The target is a protein from Eubacteriales bacteria that contains a pyruvate/ketoisovalerate oxidoreductase catalytic domain. The sequence shown may be just one domain of it.

Target sequence: MKCTNILICGVGGQGLVVTTTIISEVAFLEGYDIKTSDVIGLSQRGGLVFGSIRFGEKVYSALIPQGEADILIALEKLEGLRWVHNVKKDGVVILNNNTIYPNRVLIEKEEYPENIEDKIKDKGLKLLQVNGTAIGKDLGNIKVENTVLLGVLSNYLPFSEESWYEALSKTFPERLLPINKEAFNLGRNLPF

The binder is a 64-residue minibinder.

Starting sequence: SPAIDELRELFRRLFNHEGDVQDILREARKVVKDNGLQKKLKAILREFLDDEDAVEMYAHIINQ

Modelled complex:
């Protein structure tokens, strides 16, 4: 049985639980079996977060074997580079154009790596570079950056637009729903 | 209250990324519904979340 394997990574406070919750709800609405597994990274100082979502007709394990992720969603660029080796050949990387310096860069005078995007492309992966944080800022809430990335993701999954909007409605109360619908729609319509 | 303690444990797991998000949320919905905890839900969520938007969002998800 085939599963779709999604990895999500970022820094603490970037809403990985919310992102995982929405993807799981859409997959559920579409009639798929789903399993998730989340891991909090070693760095409590930066709050490294890594999560996985697997969905398919039947899912027996939440564990994605190394190198078998279909899609990596990276809310922060360095974390994207850190986890990219888990993406299968010809897999997709959705990379938020956001830099959050880890303590080791700030304290130990290490440079933030340049050319992260080129390093990802050099692995033969389809890289989708997304200005999710900037779009969220322009909408008036940086926290919707993950919903922008979900909009991009929606073009790569076998879920109807209707199911995505229903999942958003189940996730966000009336006050928060309009800005998140807008963020999702902006992401879904980005030219790639 | 055993029900409130159960809900606290579910939220501890959810926000520490321990377990299947879908299973945890479904179990939380059942605990809230079966024990009439809808009005206490936000107060319990505030034990884990500082962001009122997040509190409101998770209460919305669970009170479905």
């Amino acid at each position: 049985m085939k599963c779709t394997n999604i990895l999500i990574c970022g820094v603490g406070g970037q809403g990985l639980v919310v992102t995982t919750t929405i993807i799981s709800e859409v997959a559920f609405l579409e009639g798929y079996d789903i399993k998730t597994s989340d891991v909090i990274g070693l760095s409590q100082r930066g709050g490294l977060v890594f999560g996985s979502i697997r969905f398919g007709e039947k899912v027996y394990s939440a564990l994605i074997p190394q190198g078998e992720a279909d899609i990596l969603i990276a809310l922060e660029k360095l974390e994207g580079l850190r986890w990219v080796h888990n993406v299968k050949k010809d897999g997709v990387v959705i990379l938020n154009n956001n830099t959050i310096y880890p303590n080791r860069v700030l304290i130990e005078k290490e440079e933030y790596p340049e050319n992260i995007e080129d390093k990802i492309k050099d692995k033969g992966l389809k890289l989708l570079q997304v200005n999710g944080t900037a779009i969220g800022k322009d909408l008036g809430n940086i926290k919707v950056e993950n919903t922008v990335l979900l909009g991009v993701l929606s073009n790569y999954l076998p879920f109807s637009e209707e199911s995505w909007y229903e999942a958003l409605s189940k996730t966000f109360p009336e006050r928060l729903l309009p800005i998140n619908k807008e963020a999702f729609n902006l992401g879904r319509n980005l030219p790639f | 209250s055993p029900a409130i303690d159960e809900l606290r444990e579910l939220f501890r797991r959810l926000f520490n990324h321990e377990g299947d998000v879908q299973d945890i949320l479904r179990e939380a919905r059942k605990v809230v519904k079966d024990n009439g905890l809808q009005k206490k839900l936000k107060a319990i969520l505030r034990e884990f979340l500082d962001d009122e938007d997040a509190v409101e969002m998770y209460a919305h998800i669970i009170n479905q």

The site on the target includes a helix carrying V17, V18, T20 and T21, a strand running from T36 to D38, a loop bearing K143, and the stretch from S169 to L176. None of these binders has been made or tested, so every structure and outcome is computed. Swaps always refer to the binder, and each variant is built from the current lead, the best design up to that point.

## Variant 1: M57I

Problem: Binder M57, in helix 4, rests against target V18, T171, F172 and P173. Is the M57I variant predicted to bind more tightly than the starting design?

Solution: No; predicted binding is far weaker, and the lead stays. The variant has no reliable placement on the target. Isoleucine keeps the position hydrophobic, and there are no new contacts to explain the drop.

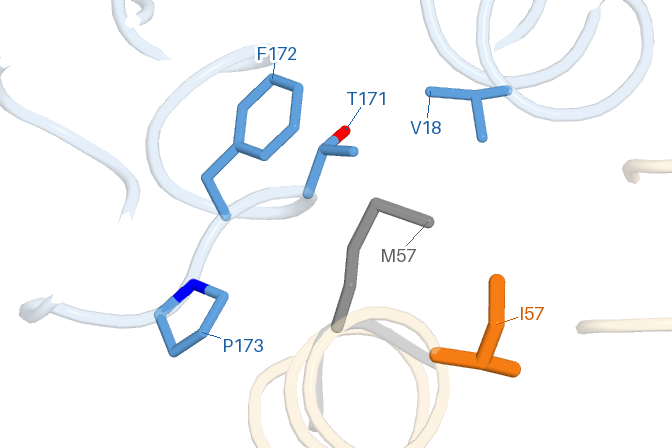
M57I laid onto the earlier design's pose, with the old side chain gray, the new one orange, and target V18, T171, F172 and P173 blue. Here and below, any dashes link polar atoms that lie close in one sampled model; some don't hold up in repeat predictions, and the text doesn't count them.

## Variant 2: Y58F

Problem: Binder Y58, in helix 4, lies against target V17 and V18. Is it correct to say that Y58F outperforms the current lead in predicted binding?

Solution: Correct, and Y58F is carried forward. F58 meets the same valines. Elsewhere, binder L49 gains contact with target Q14, while binder H17 loses target V49. The valine side chains cannot hydrogen-bond, so a ring without a hydroxyl probably suits them better.

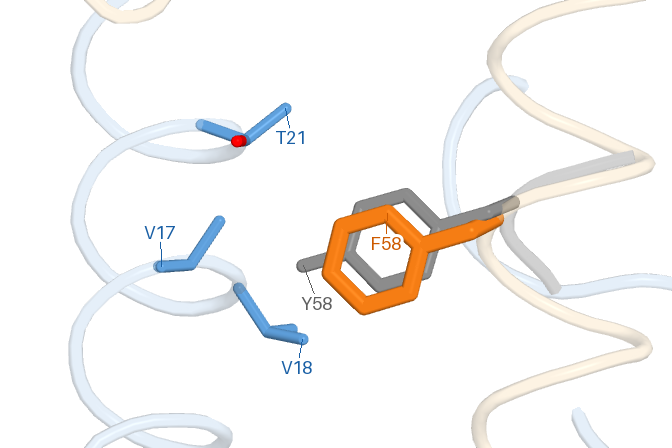
Y58F beside target V17, V18 and T21.

## Variant 3: I61K

Problem: Binder I61, late in helix 4, touches target T171. Does predicted binding get worse or better with I61K?

Solution: Much worse, most likely, and the swap is dropped. The binder's position becomes uncertain. A long, charged lysine is presumably a poor substitute for compact nonpolar contact with the threonine.

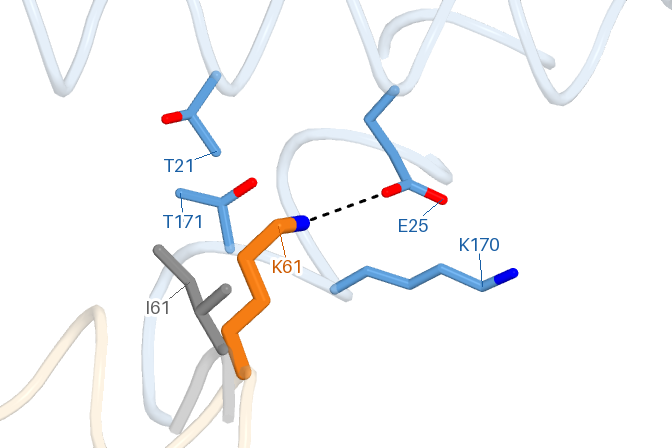
I61K with target T21, E25, K170 and T171.

## Variant 4: Q22M and E56K

Problem: Binder Q22, in helix 2, touches target S24, and binder E56, in helix 4, forms a salt bridge with target R175. Were the binder to carry Q22M and E56K, how would it fare?

Solution: Likely far worse than the current lead, which stands. No dependable complex emerges. Lysine would put a positive charge near the arginine, a plausible cause, but its effect cannot be separated from that of Q22M.

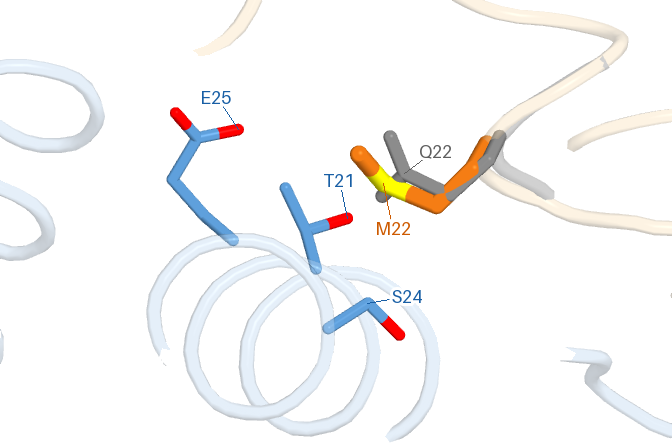
Q22M with target T21, S24 and E25.

## Variant 5: L14F and M57R

Problem: Binder L14, in helix 1, contacts target V17, while binder M57 meets target V18, T171 and F172. Is L14F with M57R an upgrade for binding?

Solution: No, it's a large predicted downgrade, and neither swap is kept. The model cannot settle on a binding arrangement. Arginine may bring charge into a largely nonpolar patch, or the bulkier phenylalanine may crowd its neighbors.

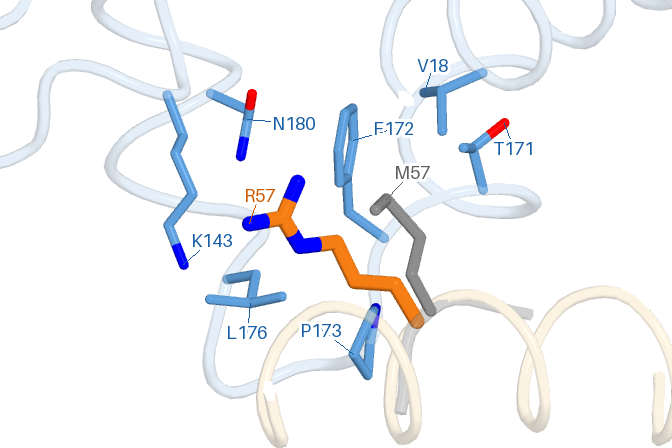
M57R laid onto the earlier design's pose, among target residues including V18, K143, F172 and L176.

## Variant 6: I61T

Problem: Binder I61 sits against target T171. Is the I61T variant expected to bind more tightly than the current lead?

Solution: No; predicted binding is weaker, so isoleucine stays. T61 hydrogen-bonds to the backbone of target K170 but gives up the T171 contact. Binder F15 gains target V17, and binder Q64 loses its contact with K170. The new bond apparently does not repay the lost nonpolar packing.

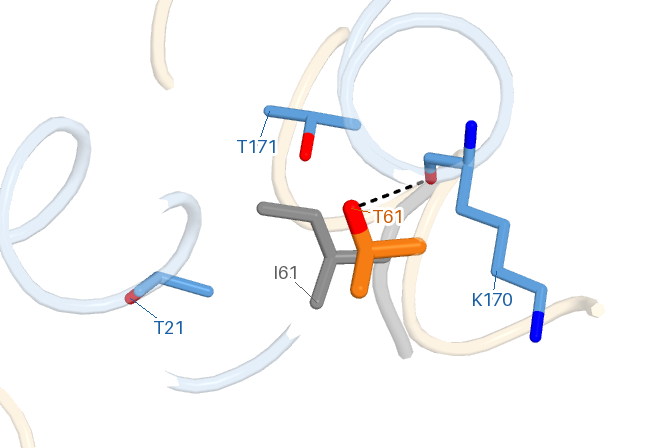
I61T near target T21, K170 and T171.

## Variant 7: H17Y and V21A

Problem: Binder H17, in a loop, touches target G13, V17, D38 and V39. Binder V21, in helix 2, touches target T20 and makes a backbone hydrogen bond to target T36. Is it correct to say that H17Y with V21A outperforms the current lead?

Solution: Correct, as predicted binding improves, and both swaps are kept. Y17 lies against target I40 and V49. A21 touches target V17, and its backbone bond now goes to target D38.

Binder Q22 leaves target S24 and hydrogen-bonds to target T20 and T21. Binder L49 loses target Q14, and binder D20 comes close to the similarly charged target D38. The smaller alanine may let this region reseat while tyrosine covers nonpolar surface, though neither swap can be credited alone.

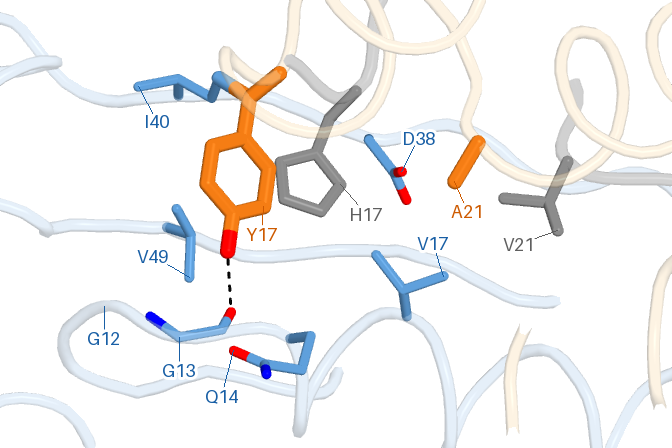
H17Y and V21A with target residues including V17, D38, I40 and V49.

## Variant 8: D53E and I61L

Problem: In helix 4, binder D53 forms salt bridges with target K143 and R175 and also touches target L176. Binder I61 meets target T21 and T171. Does predicted binding get worse or better with D53E and I61L?

Solution: Far worse, most likely, and both are discarded. E53 keeps K143 and L176 and adds a hydrogen bond to target N141, but loses the R175 bridge. L61 retains only T171. Nearby, binder H60 shifts a hydrogen bond from the backbone of target S169 to that of K170. Length and branching seem to matter here even when the chemistry is conserved, but either swap could be responsible.

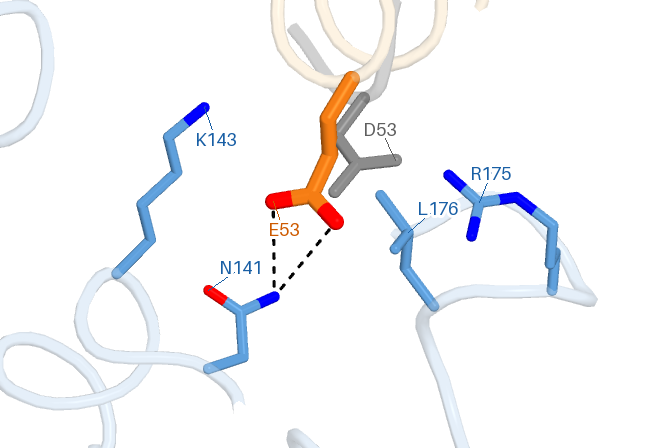
D53E among target N141, K143, R175 and L176.

## Variant 9: L25V and D53N

Problem: Binder L25, in helix 2, only grazes target V17 and T21, while binder D53 pairs with target K143 and R175. How would a binder carrying L25V and D53N fare?

Solution: Likely much worse than the current lead, which is retained. Its placement is unreliable. Neutral asparagine cannot form either salt bridge, which may explain the loss, although shortening L25 could also disturb the binder's own packing.

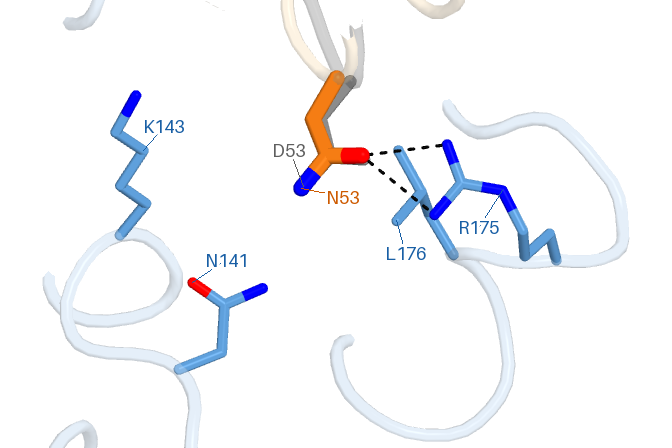
D53N with target N141, K143, R175 and L176.

## Variant 10: Q22L and M57E

Problem: Binder Q22 hydrogen-bonds to target T20 and T21 and touches target T36. Binder M57 contacts target V18, T171 and F172. Is Q22L with M57E an upgrade?

Solution: No, it's a steep predicted downgrade, and the pair is set aside. No trustworthy pose is found. Leucine lacks glutamine's hydrogen-bonding amide, and glutamate would place a charge against nonpolar side chains. Either could be costly.

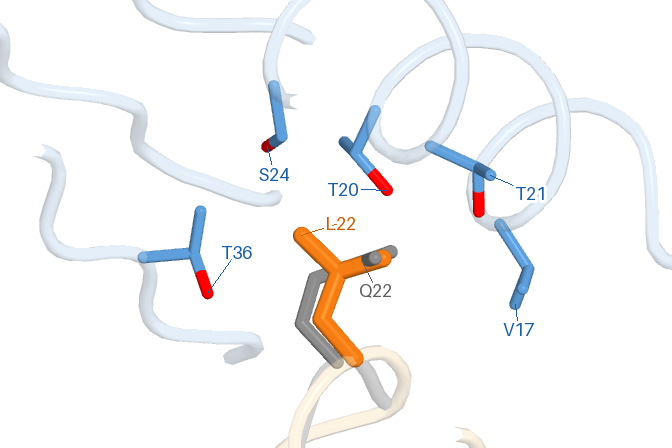
Q22L laid onto the earlier design's pose, near target T20, T21, S24 and T36.

## Variant 11: E56F and Q64L

Problem: Binder E56 pairs with target R175, and Q64, at the binder's tail, touches target K170. Is the variant with E56F and Q64L predicted to bind more tightly?

Solution: No; computed binding is far weaker, and the lead holds. The complex is too uncertain to show contacts. Both swaps put nonpolar groups beside positive target residues, and the lost salt bridge is a possible cause.

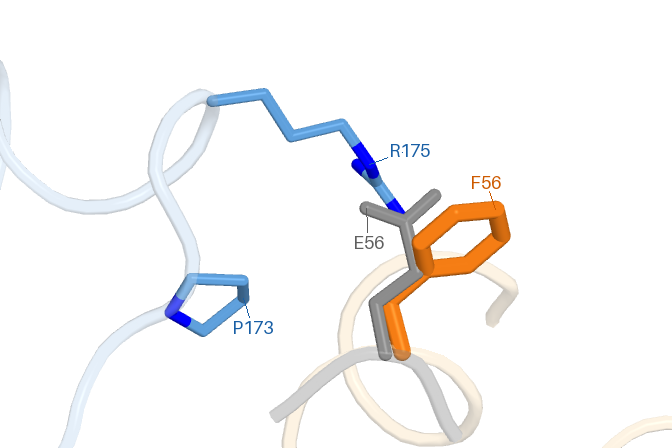
E56F beside target P173 and R175.

## Variant 12: A21S and M57I

Problem: Binder A21 touches target V17 and makes a backbone hydrogen bond to target D38. Binder M57 rests on target V18, T171 and F172. Is it correct to say that A21S with M57I outperforms the current lead?

Solution: Incorrect; it is predicted to underperform by a wide margin, and neither swap is adopted. The binder finds no clear seat. Serine's hydroxyl may be unwelcome beside the valine, but this pair cannot show that.

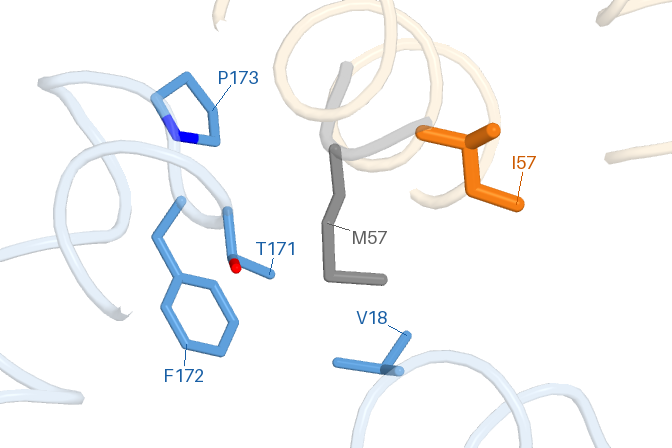
M57I laid onto the earlier design's pose, with target V18, T171, F172 and P173.

## Variant 13: M57I

Problem: Binder M57 still meets target V18, T171 and F172. Does predicted binding get worse or better with M57I alone on the current lead?

Solution: Much worse, most likely, so the lead is unchanged. Again the placement is doubtful, leaving no contacts to explain why. In this sequence, M57I is enough to cause a large drop without A21S.

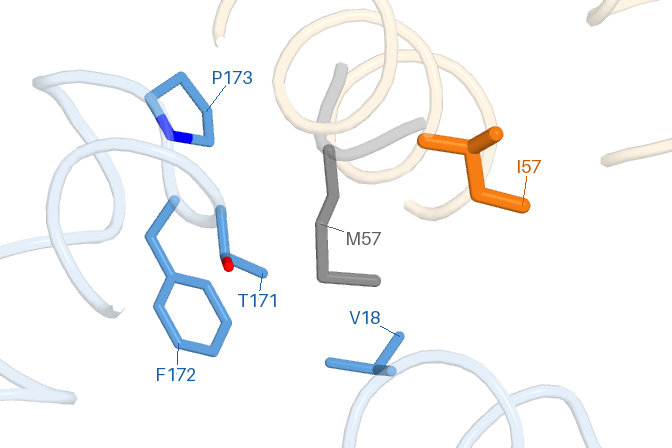
M57I superimposed on the earlier design's pose, beside target V18, T171, F172 and P173.

## Variant 14: D20N and D34E

Problem: Binder D20, in a loop, hydrogen-bonds to target T36 and the backbone of target S37, close to the negative target D38. Binder D34, in helix 2, has no lasting contact with the target. How would the binder fare with D20N and D34E?

Solution: Likely better than the current lead, and both swaps go forward. N20 hydrogen-bonds to the side chain and backbone of target T36, while E34 also makes no persistent contact. Relief of the repulsion with D38 is the likeliest reason, although the swaps are not tried separately.

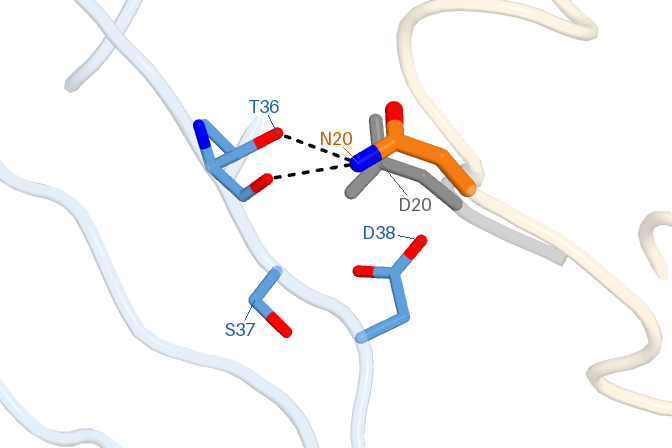
D20N beside target T36, S37 and D38.

## Variant 15: E56Q and F58M

Problem: Binder E56 forms its salt bridge with target R175, and binder F58 covers target V17 and V18. Is E56Q with F58M an upgrade?

Solution: No, it's a large predicted downgrade, and both are left behind. The binder cannot be placed with confidence. Losing the charge, the flat aromatic surface, or both could account for this.

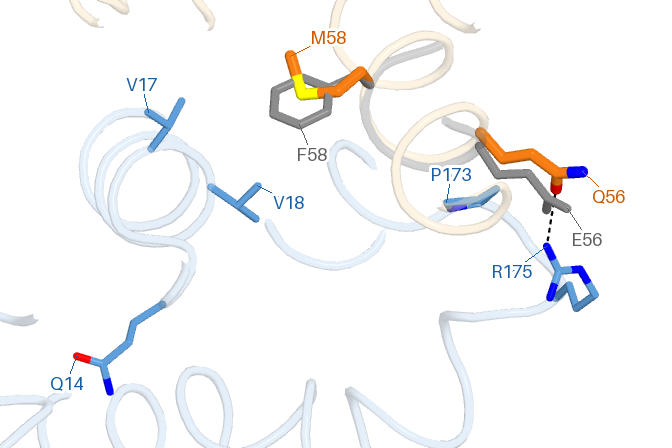
E56Q and F58M with target Q14, V17, V18, P173 and R175.

## Variant 16: M57I

Problem: In the current lead, binder M57 touches target V18 and F172. Is the M57I variant predicted to bind more tightly?

Solution: Yes, it is expected to bind more tightly, and it becomes the lead. I57 keeps both contacts and adds target L176, which may improve nonpolar packing. The same swap does far worse in variant 13, whose sequence lacks only D20N and D34E. Its effect therefore seems to depend on context, and the contacts do not explain the reversal.

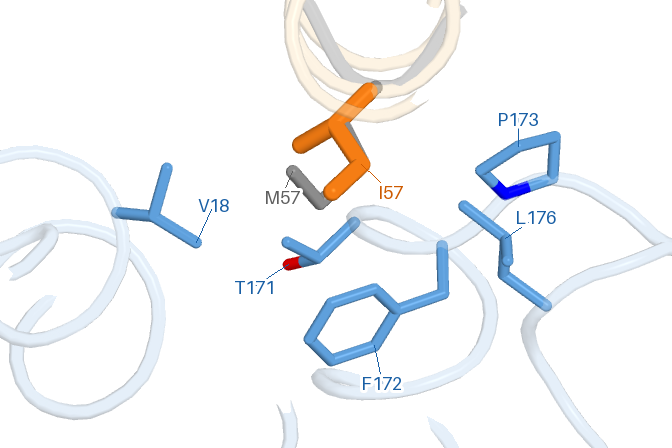
M57I with target V18, T171, F172, P173 and L176.

## What this target wants from a binder

Variant 16 is the best design overall, carrying H17Y, D20N, V21A, D34E, M57I and Y58F. It is predicted to bind far better than the start, with a confidently modelled interface.

Final sequence: SPAIDELRELFRRLFNYEGNAQDILREARKVVKENGLQKKLKAILREFLDDEDAVEIFAHIINQ

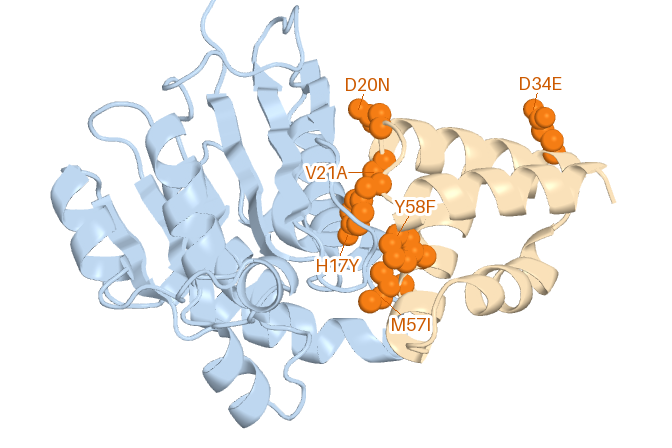
The whole final complex, with the target pale blue, the binder pale orange, and side chains that differ from the start as orange spheres.

The predictions favor a nonpolar face on binder helix 4: F58 against target V17 and V18, I61 against target T21 and T171, and a hydrophobic residue at 57 against target V18 and F172. Isoleucine is preferred at 57 only in the final context, and methionine in the earlier ones.

Around that face, they favor acidic binder residues, with D51 and D53 pairing with target K143, and D53 and E56 with target R175. Binder H60, never swapped, hydrogen-bonds to the backbone of target S169 and F172.

On the other side, the favored binder combination is aromatic Y17 against target S43 and V49, neutral N20 bonding to target T36, small A21 beside target V17, and polar Q22 bonding to target T21.

The predictions argue against lysine or threonine at binder position 61. Less firmly, because those swaps come in pairs, they also discourage charge at 57, a negative residue at 20, loss of the acid at 56, and changes to the length or charge of D53.